Designing a minibinder for a Holdemania DUF2917 protein

The target is a DUF2917 domain-containing protein from Holdemania, possibly a single domain of it. The site consists mostly of strands and loops, and the binder is a helical miniprotein of 66 residues.

Target sequence: MRSAQDQIQLQQLRRLLLGSEQIEVSHDQLAFYAEGQNRRLVQSGNWLLVQPGTWIFFDQVISVQFEQRQDQIWMRLVSETGEWEAIIGDAQ

Starting binder: SLREYYREQLRQKAEELRRARTEAEARAVLAAVQNGDFQKYVSFEEQDEFNALFIATMDRLRREAR

Folding the sequences together gives this model.
């Protein structure tokens, strides 16, 4: 179950990816081009964040998985507070 | 220069982060940085340092709340 804070952060992640290009899905990261630079959405410690950049989305992260299902990019997040899946963007 | 301006602004945001007393306050500081042009002018190293400070700040605030 997603908390209100998780829903807010999910919306911000969706917005970032909507404005990005060249999204490449791996099981544990996304590579993409946004705001003039190549970037990665990755787990760092207990956080899901973007490198380089100042986008920090989720904490207490145990694991994250990404998967392209047809034209959609899915994220599965396992955290200390629960587990959920969501569509985070469209495949390009 | 815009680079000097945004570096000074990022230092000011870092001080706001250090003074943050709630997670909501820390997240508001992060949002202000994300919504500005910091990414265009501040080096990757300085951005990584800010990220590390934010993470450390959230850890501190969670310890204090327990």
């Amino acid at each position: 179950m997603r908390s209100a804070q998780d829903q807010i952060q999910l919306q911000q992640l969706r917005r970032l990816l909507l404005g990005s290009e060249q999204i490449e899905v791996s099981h544990d990261q996304l590579a993409f081009y946004a705001e003039g630079q190549n970037r990665r959405l990755v787990q760092s410690g207990n956080w899901l964040l973007v490198q380089p950049g100042t986008w920090i989305f989720f904490d207490q992260v145990i694991s994250v998985q990404f998967e392209q299902r047809q034209d959609q990019i899915w994220m599965r997040l396992v955290s200390e507070t629960g587990e959920w899946e969501a569509i985070i963007g469209d495949a390009q | 220069s815009l680079r000097e301006y945004y570096r000074e602004q990022l230092r000011q945001k870092a001080e706001e982060l250090r003074r943050a007393r709630t997670e909501a306050e820390a997240r508001a500081v992060l949002a202000a940085v994300q919504n500005g042009d910091f990414q265009k002018y501040v080096s990757f190293e300085e951005q990584d340092e800010f990220n590390a400070l934010f993470i450390a700040t959230m850890d501190r605030l969670r310890r204090e709340a327990r």

Every structure and binding outcome here is computed rather than measured. Each mutant carries one swap in the template, the best binder so far.

Q: Consider glutamine 47 to leucine, in helix 4 of the starting binder, which has no reliable placement to read contacts from. Does it raise, lower, or preserve predicted binding?

A: It roughly preserves it, and the template stays. Leu47 finds no lasting contact with the target.

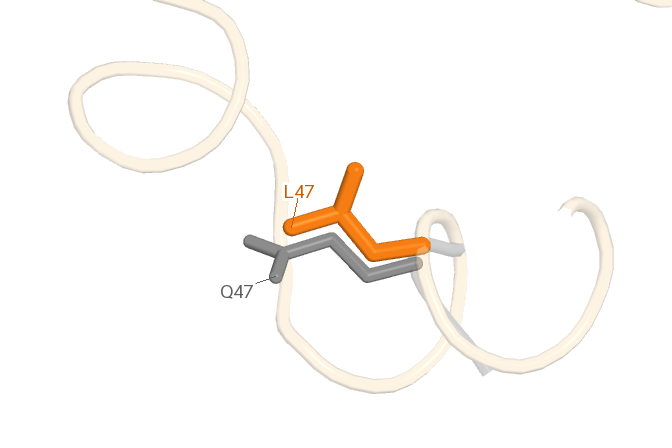
Glutamine 47 to leucine, with the old binder laid onto the new pose: old side chain gray, new one orange, and target residues, blue when drawn, too distant to appear. Each close-up shows one of several predicted models, with close polar atoms joined by dashes; only those that persist from model to model count as bonds in the text.

Q: Any predicted binding penalty from isoleucine 55 to tyrosine, in helix 4 of the same unplaced template?

A: Yes, a penalty. The mutant, with its larger aromatic side chain, also docks uncertainly, so contacts cannot explain why.

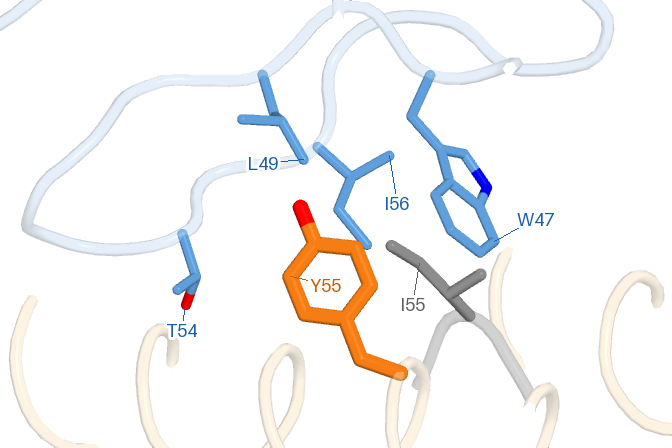
Isoleucine 55 to tyrosine, with target Trp47, Leu49, Thr54 and Ile56.

Q: Claim: swapping arginine 27 to proline, in helix 2 with its partners unknown, leaves predicted binding about equal. True or false?

A: False; the mutant is predicted to bind worse, and its placement remains doubtful. Proline lacks a backbone amide hydrogen and may disturb the helix.

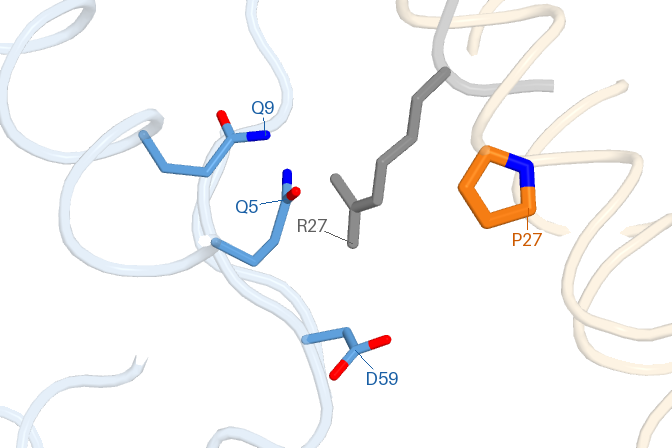
Arginine 27 to proline, with target Gln5, Gln9 and Asp59.

Q: Consider phenylalanine 54 to arginine, in helix 4, again without established contacts. Does modelled binding rise, fall, or hold?

A: It falls. A positive charge replaces a hydrophobic ring, but without a trustworthy pose the cause stays open.

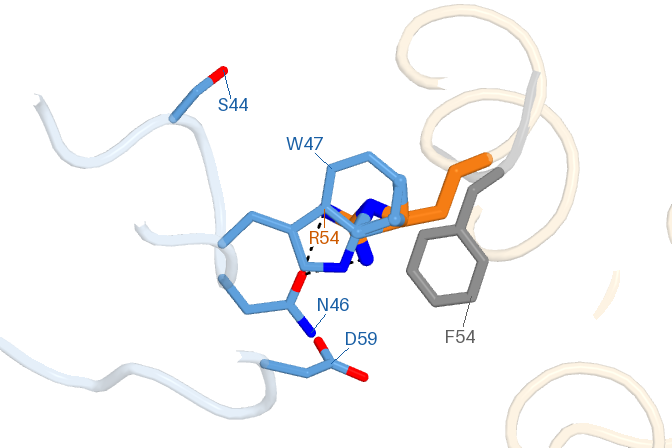
Phenylalanine 54 to arginine, with the old binder laid onto the new pose, near target Ser44, Asn46, Trp47 and Asp59.

Q: Any predicted penalty from isoleucine 55 to valine, whose helix 4 contacts are still undefined?

A: Yes. The mutant lacks one methylene group and still does not settle on the target. Both a smaller and a larger residue lose here, for unclear reasons.

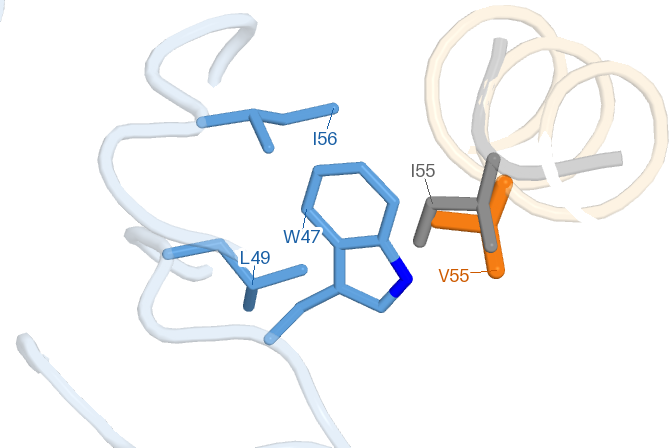
Isoleucine 55 to valine, with target Trp47, Leu49 and Ile56.

Q: Claim: glutamine 39 to asparagine, in helix 3 of the unplaced template, makes little difference to predicted binding. True or false?

A: False; predicted binding improves, and this mutant becomes the template. Asn39 rests against target Gly53, Thr54 and Trp55, and hydrogen bonds to both the backbone and side chain of Thr54. The shorter side chain probably holds its amide at a distance that suits this loop.

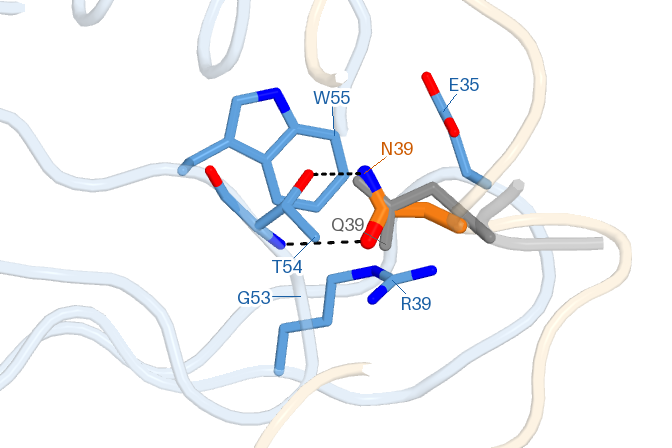
Glutamine 39 to asparagine, with target Glu35, Arg39, Gly53, Thr54 and Trp55.

Q: Consider glutamine 47 to lysine. Binder Gln47 now hydrogen bonds to the backbone of target Gly53 and touches Thr54. Does the swap raise, lower, or preserve predicted binding?

A: It lowers it, and the docking becomes uncertain. A longer, charged side chain may suit this loop less than a neutral amide does.

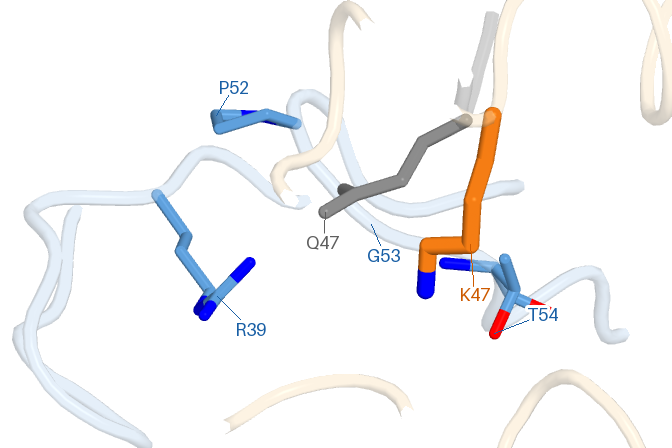
Glutamine 47 to lysine, with the mutant laid onto the earlier pose, near target Arg39, Pro52, Gly53 and Thr54.

Q: Any predicted penalty from serine 43 to proline, at a binder loop position with no stable target contact?

A: None; it is a bonus, and the swap is kept. Pro43 makes no stable contact either, while binder Asn39 loses its packing against target Gly53 and Gln47 its hydrogen bond there. Contacts do not explain the gain; proline may stiffen the loop before helix 4.

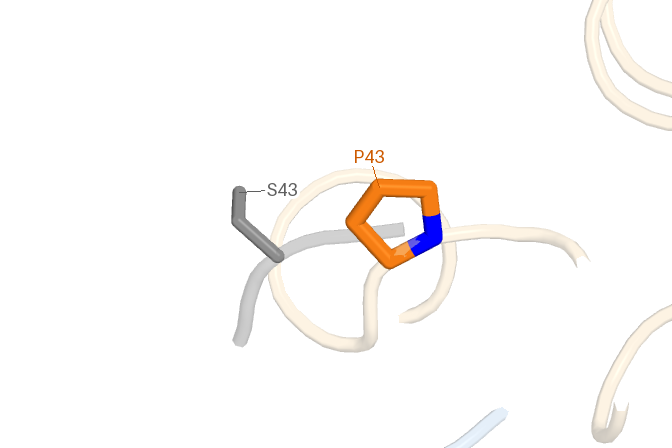
Serine 43 to proline, with no target residue near enough to draw.

Q: Claim: with binder Gln47 now resting on target Gly53 and Thr54, glutamine 47 to leucine leaves predicted binding about equal. True or false?

A: False; it is predicted to be far worse, and the binder loses its defined placement. A swap that is harmless in an undocked binder apparently matters once the position sits in an interface.

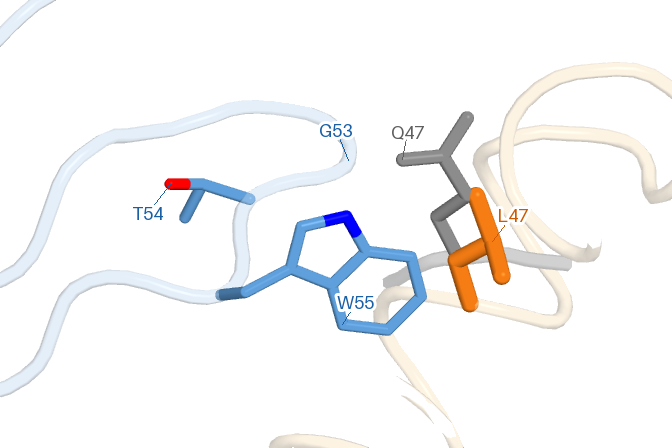
Glutamine 47 to leucine, with target Gly53, Thr54 and Trp55.

Q: Consider asparagine 51 to alanine, in helix 4. Asn51 hydrogen bonds to the backbone of target Gly53 and touches Ile56. Does modelled binding rise, fall, or hold?

A: It rises greatly, giving a new template. Ala51 keeps only the Ile56 contact, but the binder's Asn39 backbone and Gln47 gain hydrogen bonds to target Arg39, and binder Phe50 meets target Thr54. A small side chain probably lets the helix seat better, outweighing the lost bond.

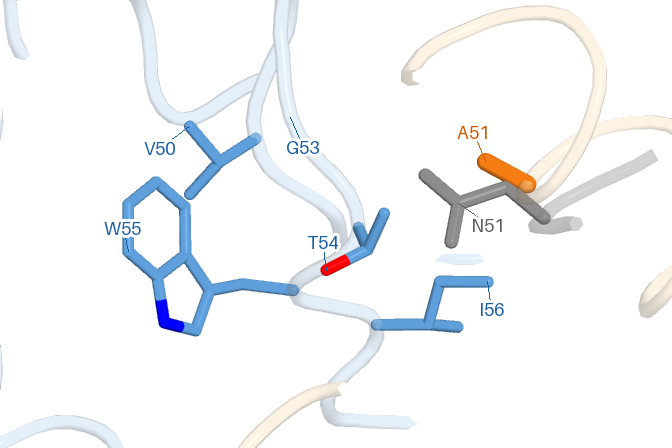
Asparagine 51 to alanine, with target Val50, Gly53, Thr54, Trp55 and Ile56.

Q: Any predicted penalty from alanine 51 to methionine, where the alanine lies against target Ile56?

A: Yes, a large one. The binder shifts, bringing Met51 and Leu30 onto target Trp55 and Phe57. Binder Leu30 leaves target Ile56, and binder Val33 and Gln34 lose contacts with target Thr54. There seems to be little room at position 51.

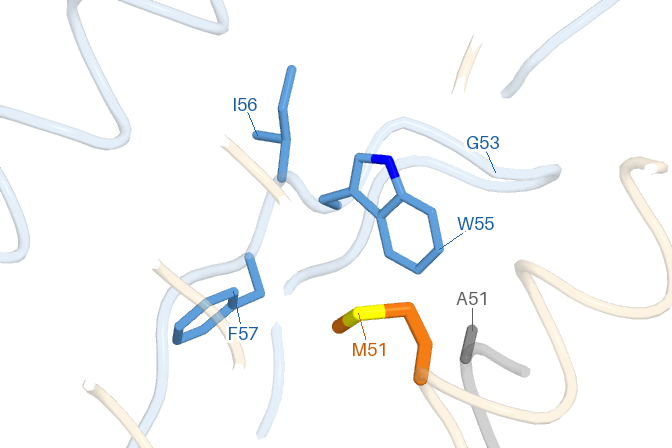
Alanine 51 to methionine, with target Gly53, Trp55, Ile56 and Phe57.

Q: Binder Asp48, in helix 4, touches target Pro52 and hydrogen bonds to the Gly53 backbone. Claim: aspartate 48 to leucine leaves predicted binding about equal. True or false?

A: False; predicted binding weakens. Leu48 contacts target Gln51 and Pro52, but its side chain cannot hydrogen bond. Binder Gln47 picks up a bond to target Gly53, apparently without making up the loss.

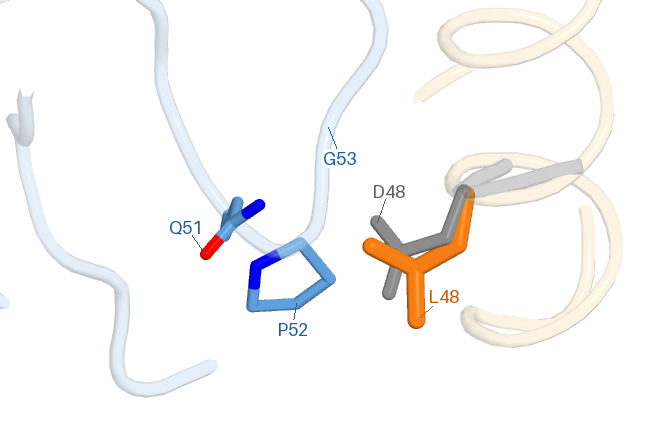
Aspartate 48 to leucine, with target Gln51, Pro52 and Gly53.

Q: Consider phenylalanine 54 to leucine, where the ring now lies against target Trp47 and Ile56. Does it raise, lower, or preserve predicted binding?

A: It lowers it sharply. Leu54 reaches only Ile56. Binder Asn39 and Gln47 lose their hydrogen bonds to target Arg39, and Asn39 its bond to the target's Thr54 backbone. The ring likely spans this hydrophobic patch and steadies the wider interface.

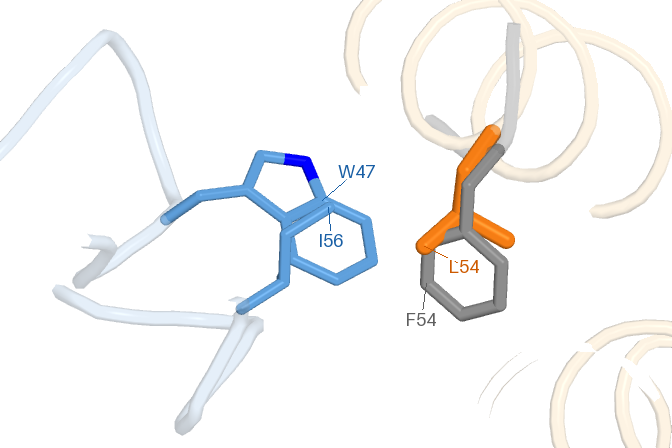
Phenylalanine 54 to leucine, with target Trp47 and Ile56.

Q: Any predicted penalty from glutamine 47 to leucine, now that the glutamine hydrogen bonds to target Arg39 while touching Gly53 and Thr54?

A: Yes, a heavy one. Leu47 keeps the loop contacts without the bond, and binder Gln34, Phe50 and Ala51 lose packing. The polar amide may help position the docked binder in a way leucine cannot.

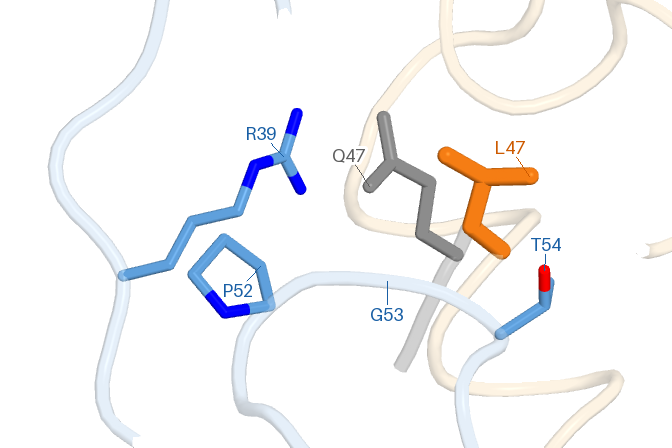
Glutamine 47 to leucine, with target Arg39, Pro52, Gly53 and Thr54.

Q: Binder Phe44, early in helix 4, touches target Gln37 and Pro52. Claim: phenylalanine 44 to alanine leaves predicted binding about equal. True or false?

A: False; the mutant is predicted to bind better and becomes the template. Ala44 keeps only the Pro52 contact. Nothing new forms to explain the gain, though the ring may crowd this spot.

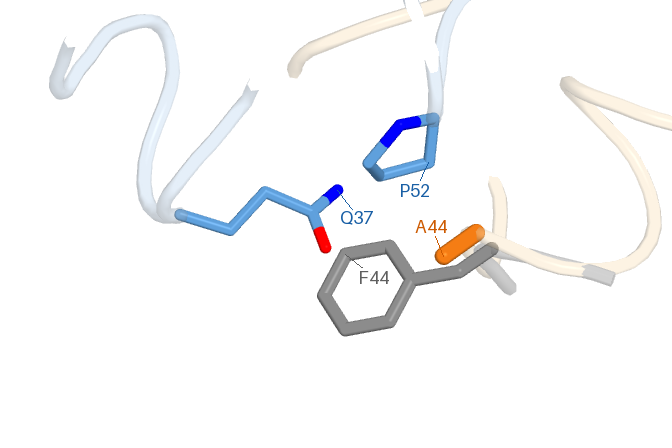
Phenylalanine 44 to alanine, with target Gln37 and Pro52.

Q: Consider glutamine 34 to tryptophan, in helix 2, where the glutamine leans on target Trp55. Does modelled binding rise, fall, or hold?

A: It holds about level, so the template stays. Trp34 touches target Gln12, Trp55, Ile56 and Phe57 and hydrogen bonds to the Thr54 backbone. More contact need not mean stronger predicted binding.

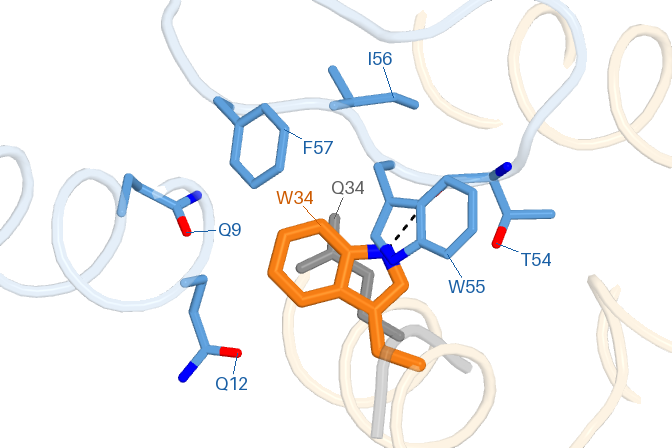
Glutamine 34 to tryptophan, with target Gln12, Thr54, Trp55, Ile56 and Phe57.

Q: Any predicted penalty from glutamine 47 to aspartate, where the glutamine hydrogen bonds to target Arg39 and touches Gly53?

A: Yes, a large one. Asp47 sits against target Gly53 and Thr54 but forms no salt bridge with Arg39. Despite its complementary charge, it is probably too short.

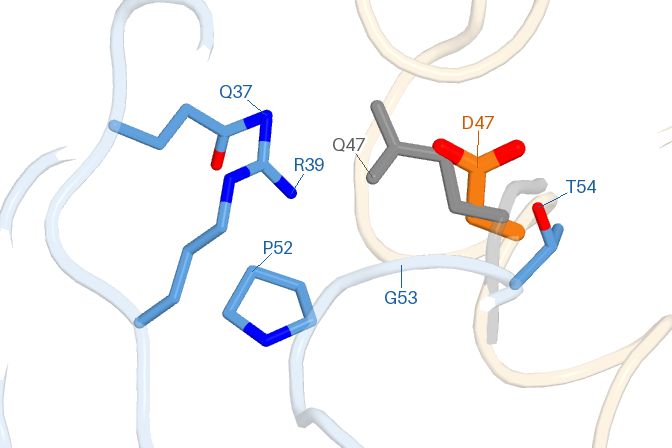
Glutamine 47 to aspartate, with target Gln37, Arg39, Pro52, Gly53 and Thr54.

The best design combines glutamine 39 to asparagine, serine 43 to proline, phenylalanine 44 to alanine and asparagine 51 to alanine. It is predicted to bind far better than the start, through a confidently modelled interface.

Final binder: SLREYYREQLRQKAEELRRARTEAEARAVLAAVQNGDFNKYVPAEEQDEFAALFIATMDRLRREAR

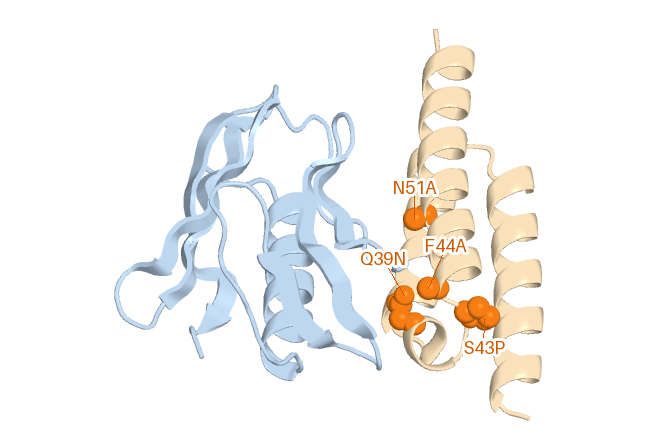
The final complex, with the target pale blue, the binder pale orange and side chains that differ from the start as orange spheres.

The predictions favor precisely sized polar groups along the target loop from Pro52 to Ile56. Binder Asn39 bonds to target Thr54, binder Asp48 to target Gly53, and binder Gln47 to the nearby target Arg39. They also favor small alanines at binder positions 44 and 51, and proline at loop position 43.

Target Trp47 and Ile56 take hydrophobic partners. Binder Phe54 spans both, with Ile55 and Met58 on the tryptophan and Leu30 on the isoleucine. Binder Arg27 and Arg62 form salt bridges with target Asp59, though no swap isolates what those bridges contribute.

The predictions disfavor bulk at binder position 51, losing the ring at 54, leucine at 48, proline at 27 in helix 2, and leucine, lysine or aspartate at 47 once the binder is docked.